The target is an ArnR1-like winged helix-turn-helix domain-containing protein from Euryarchaeota.

Target sequence: MLNEIEIAVLISICHKTKMSKKVHIPKQYFLNRFKGRKRVYAEKALLSLIKKGYVIKHPTRGEMTYQLTDFGRKECMKFAGS

Starting antibody Fv, numbered sequentially along each chain: VH: QVQLQESGPGLVKPSETLSLTCTVSGGSITISNLYWGWIRQPPGKGLEWIGSIDYRGTTYYNPSLKSRVTISVDTSKNQFSLKMNSMTAADTAVYYCARLYEIPNLRNPKKTTHIIAYWGQGTLVTVSS VL: QSALTQPPSVSGAPGQRVAISCTGSSAKPGTGYSVHWYQQLPRTAPKLLIYGSFFPPSGVPDRFSGSQSGTSASLVITGLQPEDEADYFCQSYESSQNATVFGTGTKVTVL

Modelled complex:
């Protein structure tokens, strides 16, 4: 079960990828809205989402990117996202 | 995607029972960590939670209404329902069905919270003699 | 049981900042309740605006933000727009009673 900040980060990823499991994006695209102390919690939440199987890393030549798993996309569908 | 639609009578006589149904489309009603709720709003006034039912069929009611409220689920029709006995003029309101999402609190993870992200459009119920 | 307390109304001119408080009956400072906020435009269903005290869902303008301190939460609208004229409700969940609790509601008027 995901807590409030984990859900917020996951939904930010779902929004930026338009719910696609094939799109992978850099961290700043979905974490930039989390400022100050919230950003620290959001960074930890991203790691937890990966550990729990909602998000996977997708390395690129220049930077790490992140994409939804099927499990992550389905969790966004439980929360209003459209 | 997920849509909620209230159905039932718009007019109820005093002392009679209100019966409303919420039809859920675009998603299953039996998903864990989801709750299915009824909320009402008298004209020009605030929101009042009536009660909720979880995927197991366990019901939770506003204590001030509990004695006259029953919420049920019909999984075969993907619907949940509200019955409210002994209606009075004070029960005239817009009635909303809703989907609630349960998650642990970040700062107090032994406690949960409920978020209402999906609302039906609402149906006006008038109690008039 | 107890409604969360909100001011009945607030107003501001276009472009100004308004804030709406939401205060629970909880007596313990620092115990932090998650507070969610809903916007209700005239003759429409409420719409989720802020959840977890701080987080707007997708599609909510950046001028809406939430904060929380002690037993109080606030919704802040910066750069107030005419379309922001609506009723605003806070909401929490009392887990010991398994109960969803709404605030008393605040009408925002754009002057």
């Amino acid at each position: 079960m995901l807590n409030e900040i984990e859900i917020a980060v996951l939904i930010s990823i779902c929004h930026k990828t338009k719910m696609s499991k094939k799109v992978h994006i850099p961290k700043q695209y979905f974490l930039n809205r989390f400022k100050g102390r919230k950003r620290v919690y959001a960074e930890k939440a991203l790691l937890s989402l990966i550990k729990k199987g909602y998000v996977i890393k997708h390395p690129t030549r220049g930077e790490m990117t992140y994409q939804l798993t099927d499990f992550g996309r389905k969790e966004c569908m439980k929360f209003a996202g459209s | 995607q997920v849509q909620l639609q209230e159905s039932g009578p718009g007019l109820v006589k005093p002392s009679e029972t209100l019966s409303l149904t919420c039809t859920v489309s675009g998603g299953s009603i039996t998903i864990s960590n989801l709750y299915w709720g009824w909320i009402r709003q008298p004209p020009g006034k605030g929101l009042e939670w009536i009660g909720s039912i979880d995927y197991r069929g366990t019901t939770y009611y506003n204590p001030s209404l509990k004695s006259r409220v029953t919420i049920s689920v019909d999984t075969s029709k993907n619907q949940f329902s509200l019955k409210m006995n002994s209606m009075t003029a004070a029960d005239t309101a817009v009635y909303y069905c809703a989907r609630l999402y349960e998650i642990p609190n970040l700062r107090n993870p032994k406690k949960t919270t409920h978020i209402i992200a999906y609302w039906g459009q609402g149906t006006l119920v008038t109690v008039s003699s | 049981q107890s409604a969360l307390t909100q001011p009945p109304s607030v107003s501001g001119a276009p472009g100004q900042r308004v804030a709406i408080s939401c205060t629970g009956s909880s007596a313990k400072p620092g115990t932090g309740y998650s507070v969610h906020w809903y916007q209700q435009l005239p003759r429409t269903a409420p719409k989720l605006l802020i959840y977890g005290s701080f987080f707007p869902p997708s599609g909510v303008p950046d001028r809406f933000s939430g904060s929380q301190s002690g037993t109080s939460a606030s919704l802040v609208i910066t750069g107030l727009q005419p379309e922001d004229e609506a009723d605003y409700f806070c909401q929490s969940y009392e887990s010991s009673q398994n109960a969803t609790v709404f605030g008393t509601g605040t009408k925002v008027t754009v002057l």

All structures and binding changes described here come from a computational model that evaluates predicted interfaces, and none is measured.

The first candidate carries light Y51T and is predicted to bind worse than the starting design, which remains the template. Light Y51 is a framework residue whose ring lies against I7 and A8 in the target's N-terminal helix and against F79 near its C-terminus. With threonine there, the model cannot place the antibody with confidence, so the new contacts are unknown. A short side chain is probably unable to span this hydrophobic surface.

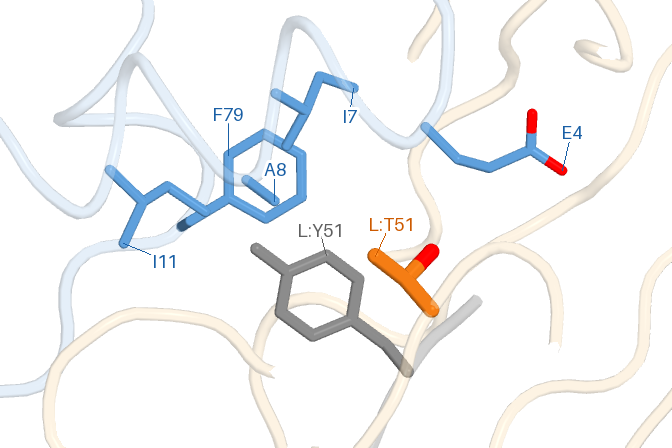
Light Y51T is shown with the old side chain in gray, the new one in orange, and target E4, I7, A8, I11 and F79 in blue. In every panel, a dashed line is a polar contact in that particular model; some don't hold up in repeat predictions, and the text doesn't count them.

With heavy P104K, in CDR-H3, predicted affinity increases greatly. The proline touches only target M1, whereas the lysine lies against M1 and N3 and forms main-chain hydrogen bonds with the backbone of target L2 and E4. Heavy E102 also gains contact with target M1, and heavy S32 a hydrogen bond to target K78. Proline has no amide hydrogen and restricts the backbone, so its removal plausibly lets the loop pair with the target's N-terminus. This candidate becomes the template.

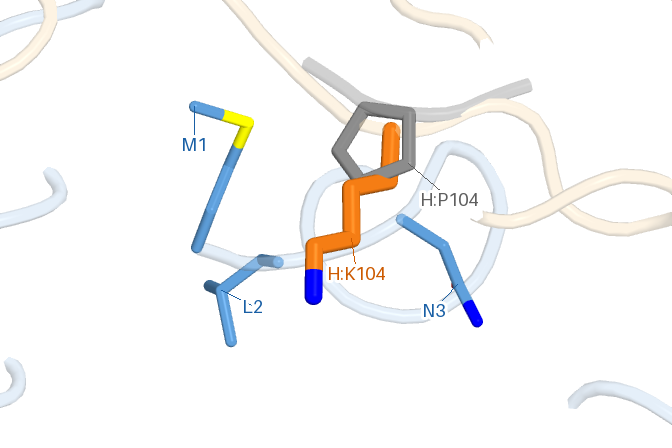
Heavy P104K is shown with target M1, L2 and N3.

Heavy Y101L, in the same loop, ranks worse and is dropped. The tyrosine contacts target I7, E75, K78 and F79 and hydrogen-bonds to E75, while leucine keeps only F79. Hydrophobic character alone appears insufficient at a position where the larger, hydroxyl-bearing ring reaches both ends of the target chain.

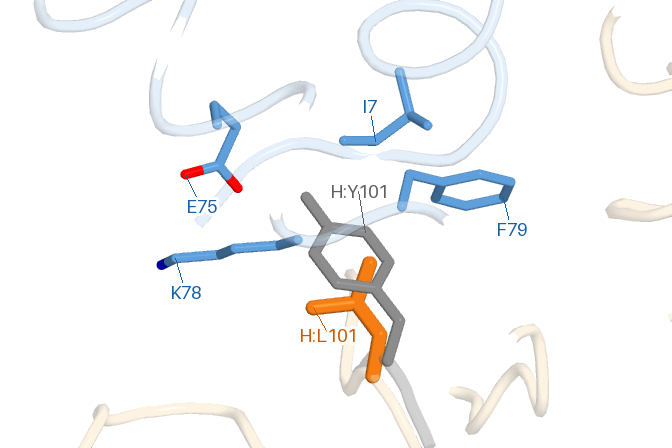
Heavy Y101L is shown with target I7, E75, K78 and F79.

Heavy N105P leaves predicted affinity essentially unchanged, and the template stays. Asparagine and proline alike only graze target N3 and E4. Heavy I103 gains contacts with target L2 and N3, and heavy T112 with M1, while heavy S32 loses a hydrogen bond to target K78. Proline thus seems tolerable at this CDR-H3 position, where the original residue has little direct role.

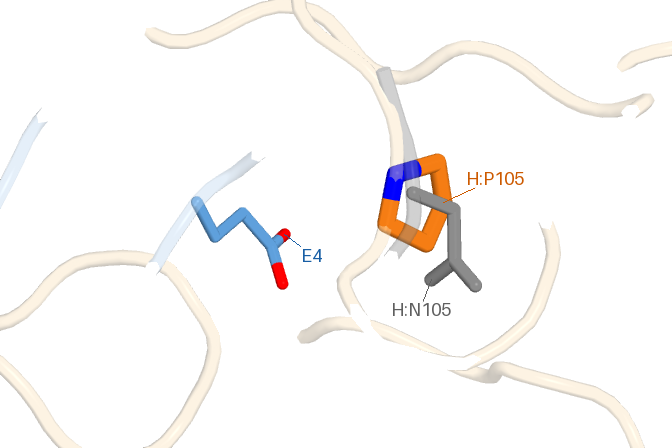
Heavy N105P is shown with target E4.

The candidate with light Y51R is expected to be a much weaker binder and is discarded. In the template the tyrosine rests on target A8 and F79, but arginine merely brushes I7, A8 and I11. Heavy I31 and S32 lose interactions with target K78, and heavy I115 loses F79, with only a new hydrogen bond from heavy Y118 to the backbone of target M77 in return. Arginine has the length that threonine lacks, which suggests that this nonpolar patch needs a broad ring and is poorly served by a flexible, charged chain.

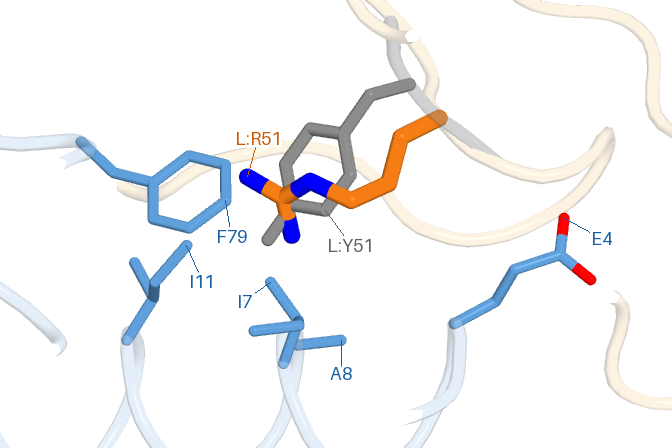
Light Y51R is shown with target E4, I7, A8, I11 and F79.

Heavy S32T, in CDR-H1, ranks level with the template and is not adopted. Serine hydrogen-bonds to target K78 through both its backbone and its side chain, and threonine retains only the backbone bond. The side-chain bond therefore appears to contribute little.

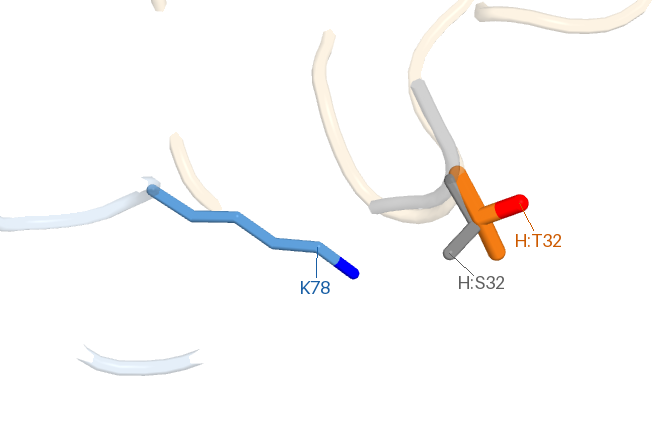
Heavy S32T is shown with target K78.

At the neighboring position, heavy N33H makes no appreciable difference to predicted binding. The asparagine is only in marginal contact with target M1, E75 and K78 in this template, and histidine has no consistent partner. Heavy S32 again loses a hydrogen bond to target K78. This edge of the interface seems permissive, and the template is unchanged.

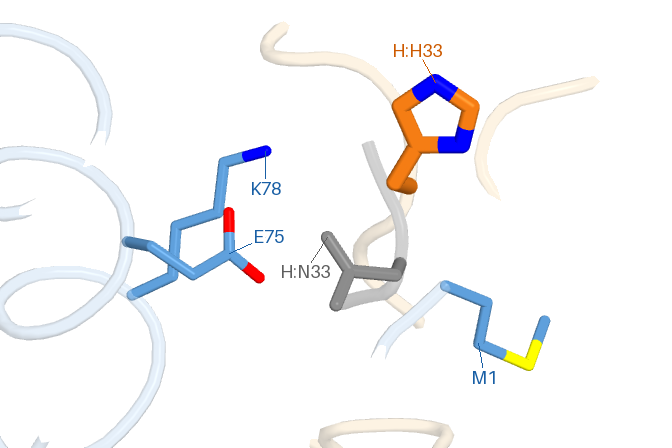
Heavy N33H is shown with target M1, E75 and K78.

Heavy I103A, in CDR-H3, is superior by the score and becomes the template. The isoleucine presses against target E4, whereas alanine only skims M1, L2, E4 and I7, and heavy S32 loses its side-chain bond to target K78. These contacts do not explain the gain. One possibility is that a small residue lets the loop settle more easily against the target's N-terminus, without a bulky hydrophobic group beside the acidic E4.

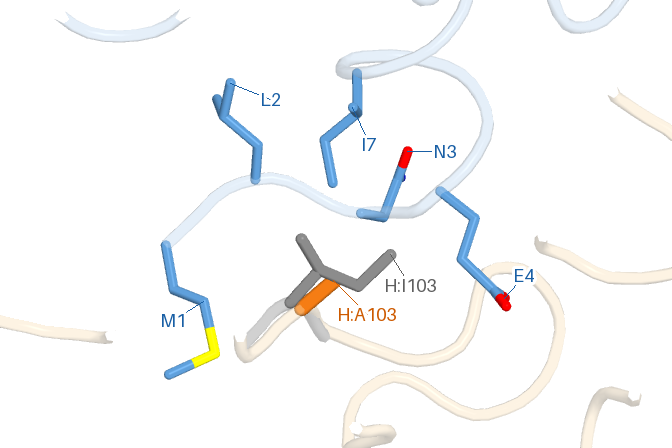
Heavy I103A is shown with target M1, L2, N3, E4 and I7.

Heavy R56S is predicted to bind about as well as the template and is not kept. Neither residue at this CDR-H2 position makes lasting contact with the target, which probably explains why removing a large, charged side chain has so little effect.

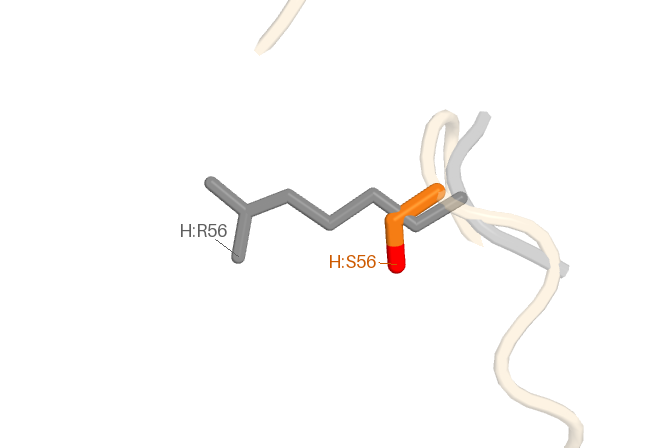
Heavy R56S is shown with no target residue near enough to be drawn.

Heavy S32T, now made on the template containing heavy A103, is again neutral by the score. Both residues bond to target K78 through the backbone, an interaction that needs no particular side chain. Heavy T112 gains contact with target M1, but the template stays.

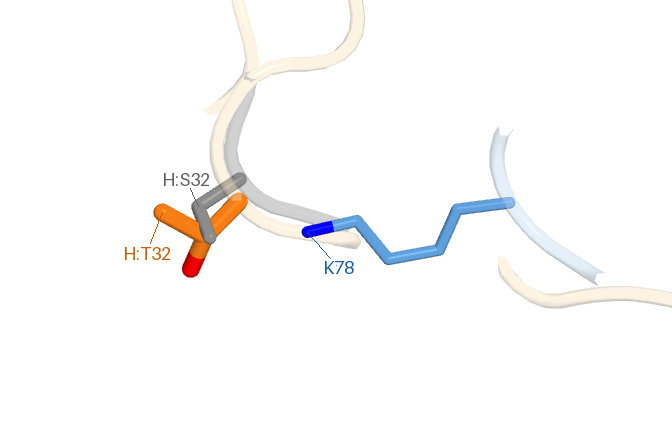
Heavy S32T is shown beside target K78.

Predicted affinity decreases for the candidate combining heavy Y101F, heavy N105M and light S58G, and none of the three is retained. Phenylalanine preserves the ring's contacts with target I7, E75, K78 and F79 but has no hydroxyl to bond with E75. Methionine, like the asparagine before it, scarcely meets target E4. In CDR-L2, glycine gives up the serine's contact with target H15 and only grazes S82. Elsewhere, heavy T112 gains target M1 and light Y51 bonds to the backbone of target A8. The missing bond to E75 is a plausible cause, consistent with heavy Y101L, although the mutations cannot be separated.

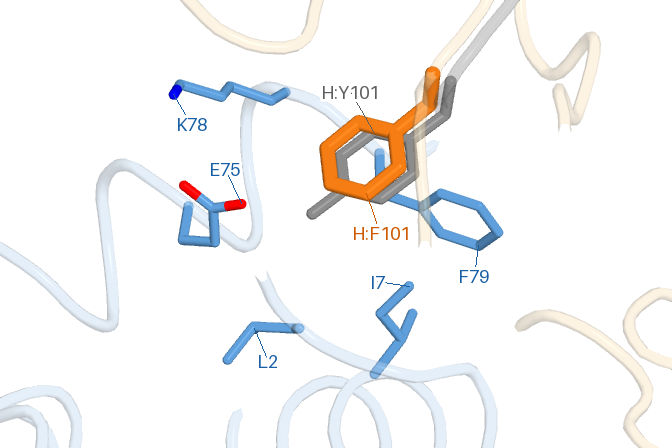
Heavy Y101F is shown with target L2, I7, E75, K78 and F79.

Heavy R107L, heavy A117N and light P57H together are predicted to bind better, and all three enter the template. In CDR-H3, leucine replaces an arginine with no regular partner and lightly contacts target Y41. The alanine at heavy 117 hardly reaches target F79, whereas asparagine hydrogen-bonds to its backbone. In CDR-L2, the proline only brushes target R33, while histidine rests against F79. Meanwhile, heavy R99 loses its bond to the backbone of target M77 and its packing against K78, and light S58 loses target H15. Engaging F79 from both chains may outweigh these losses, but no single mutation can be credited.

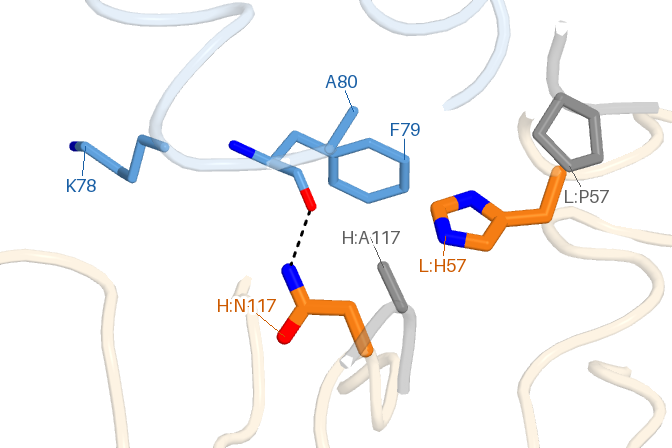
Heavy A117N and light P57H are shown with target K78, F79 and A80.

The combination of heavy K104R, heavy L106P and light F54S ranks about the same as the template and is not carried forward. Arginine keeps the lysine's contacts with target M1 and N3 and its main-chain bonds with L2 and E4, adding a bond to the backbone of M1. Proline at heavy 106 lies against target N3, E4 and I5 but lacks the leucine's backbone bond to E4 and its contact with Y41. In CDR-L2, serine exchanges the phenylalanine's packing against target K38 for a hydrogen bond. Heavy N33 also loses the bond to target K78 that it makes in this template. Gains and losses may cancel, or each may be small.

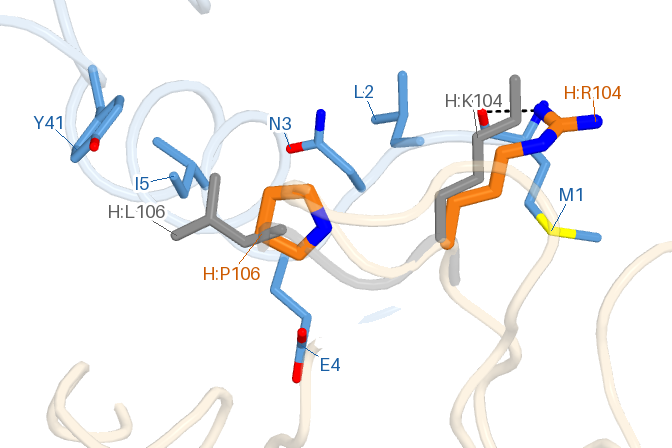
Heavy K104R and L106P are shown with target M1, L2, N3, E4, I5 and Y41.

Heavy I31L, in CDR-H1, has no clear effect on predicted affinity, so the template stands. Both isomers lie against target K78, presumably along the aliphatic part of its side chain, and their branching seems unimportant. The bond from heavy N33 to that lysine disappears without evident cost.

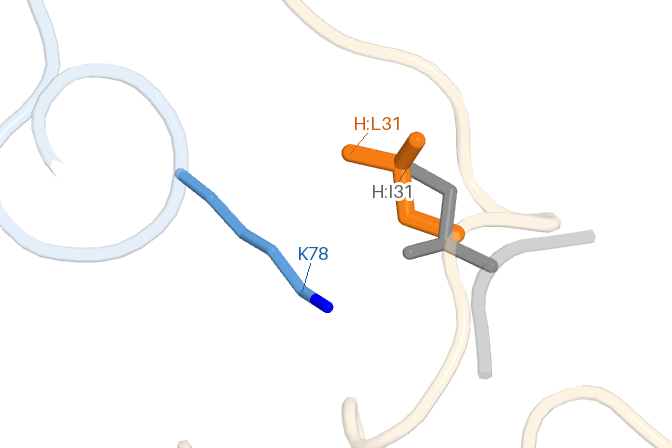
Heavy I31L is shown with target K78.

The candidate with heavy N33S is expected to be an equivalent binder and is not adopted. Serine takes over the asparagine's hydrogen bond to target K78. Since histidine is tolerated earlier with no such bond, the position probably contributes little either way.

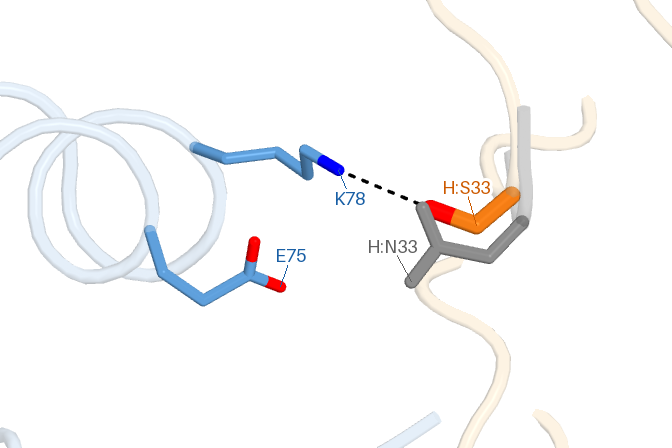
Heavy N33S is shown with target E75 and K78.

Heavy Y101N is inferior by the score, and the tyrosine stays. Asparagine keeps contact with target F79 but loses I7, K78 and the hydrogen bond to E75, while heavy N33 loses its bond to K78. Although polar, it is apparently too short to replace the tyrosine. Every candidate altered at this position lacks the bond to target E75 and ranks worse, which points to a need for both ring and hydroxyl.

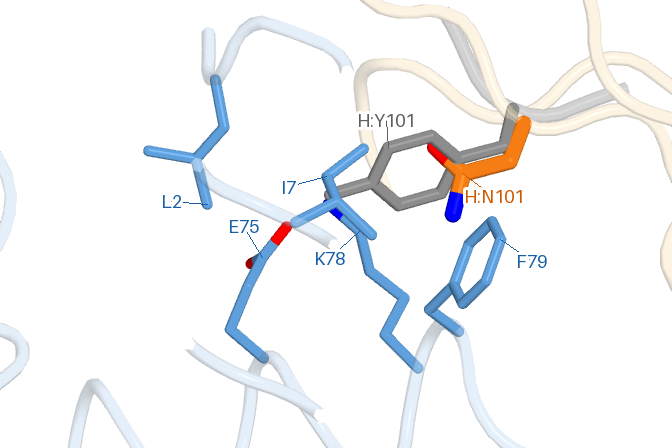
Heavy Y101N is shown with target L2, I7, E75, K78 and F79.

With heavy I115Q, in CDR-H3, predicted affinity decreases sharply, and the template is retained. The isoleucine sits against target F79, whereas glutamine finds no stable contact. Heavy L34 also loses target K78, and heavy L106 and N117 lose their bonds involving target E4 and the F79 backbone, respectively. Losses at both ends of the target suggest that this hydrophobic side chain helps to position the whole loop, a role that a flexible amide fills poorly.

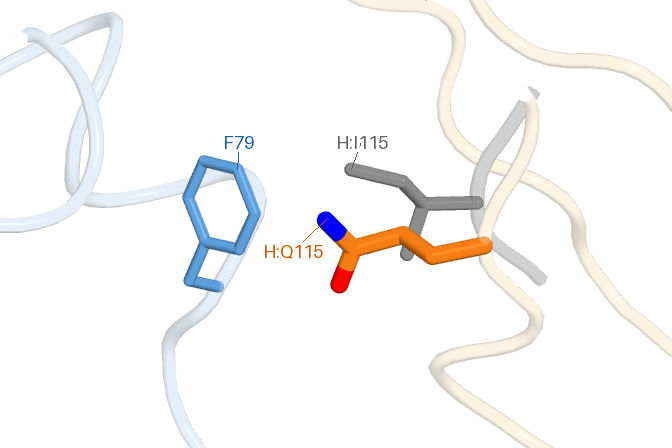
Heavy I115Q is shown with target F79.

Heavy N117Q, light Y51P and light F54L together rank far worse and are discarded. Glutamine touches target F79 but bonds to the backbone of K78 instead of that of F79. Proline loses all of the tyrosine's contacts with target I7, A8 and F79, while leucine keeps K38 and adds I5. Elsewhere, heavy Q1 reaches target G81, heavy Y118 bonds to the backbone of K78 and light F55 meets R33, but heavy I31, N33 and L34 all lose target K78. Light Y51P is the likeliest cause, given the results with threonine and arginine, though it is not tested alone.

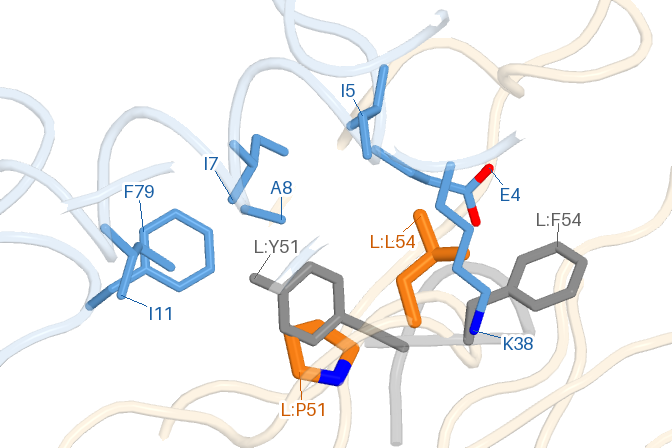
Light Y51P and F54L are shown with target E4, I5, I7, A8, I11, K38 and F79.

The best design overall carries heavy I103A, P104K, R107L and A117N, together with light P57H. It is predicted to bind far better than the starting design, and its interface is modelled with confidence.

Final sequence: VH: QVQLQESGPGLVKPSETLSLTCTVSGGSITISNLYWGWIRQPPGKGLEWIGSIDYRGTTYYNPSLKSRVTISVDTSKNQFSLKMNSMTAADTAVYYCARLYEAKNLLNPKKTTHIINYWGQGTLVTVSS VL: QSALTQPPSVSGAPGQRVAISCTGSSAKPGTGYSVHWYQQLPRTAPKLLIYGSFFPHSGVPDRFSGSQSGTSASLVITGLQPEDEADYFCQSYESSQNATVFGTGTKVTVL

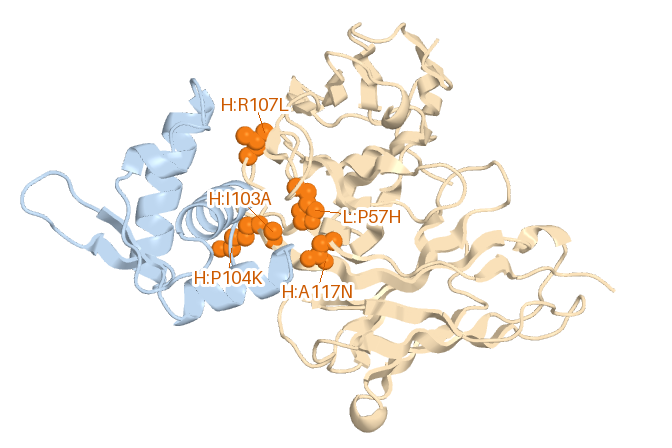
The whole final complex is shown with the target in pale blue, the binder in pale orange and the side chains that differ from the start as orange spheres.

The predictions favor a binder that holds both ends of this target at once. Around target I7, A8 and F79, they favor an aromatic ring at light 51, a hydrophobic side chain at heavy 115, and tyrosine at heavy 101, whose hydroxyl reaches target E75. Asparagine at heavy 117 and histidine at light 57 add contacts to target F79, although they are supported only as a group with heavy L107. At the target's N-terminus, the predictions favor a small residue at heavy 103 and a residue at heavy 104 whose backbone can pair with target L2 and E4, such as lysine or probably arginine. The CDR-H1 positions 31 to 33 near target K78 accept the substitutions tried, as do heavy 56 and 105, without gain. What the predictions disfavor is proline at heavy 104, isoleucine at heavy 103, and replacing the two tyrosines or heavy I115 with side chains that no longer cover the hydrophobic surface around target F79.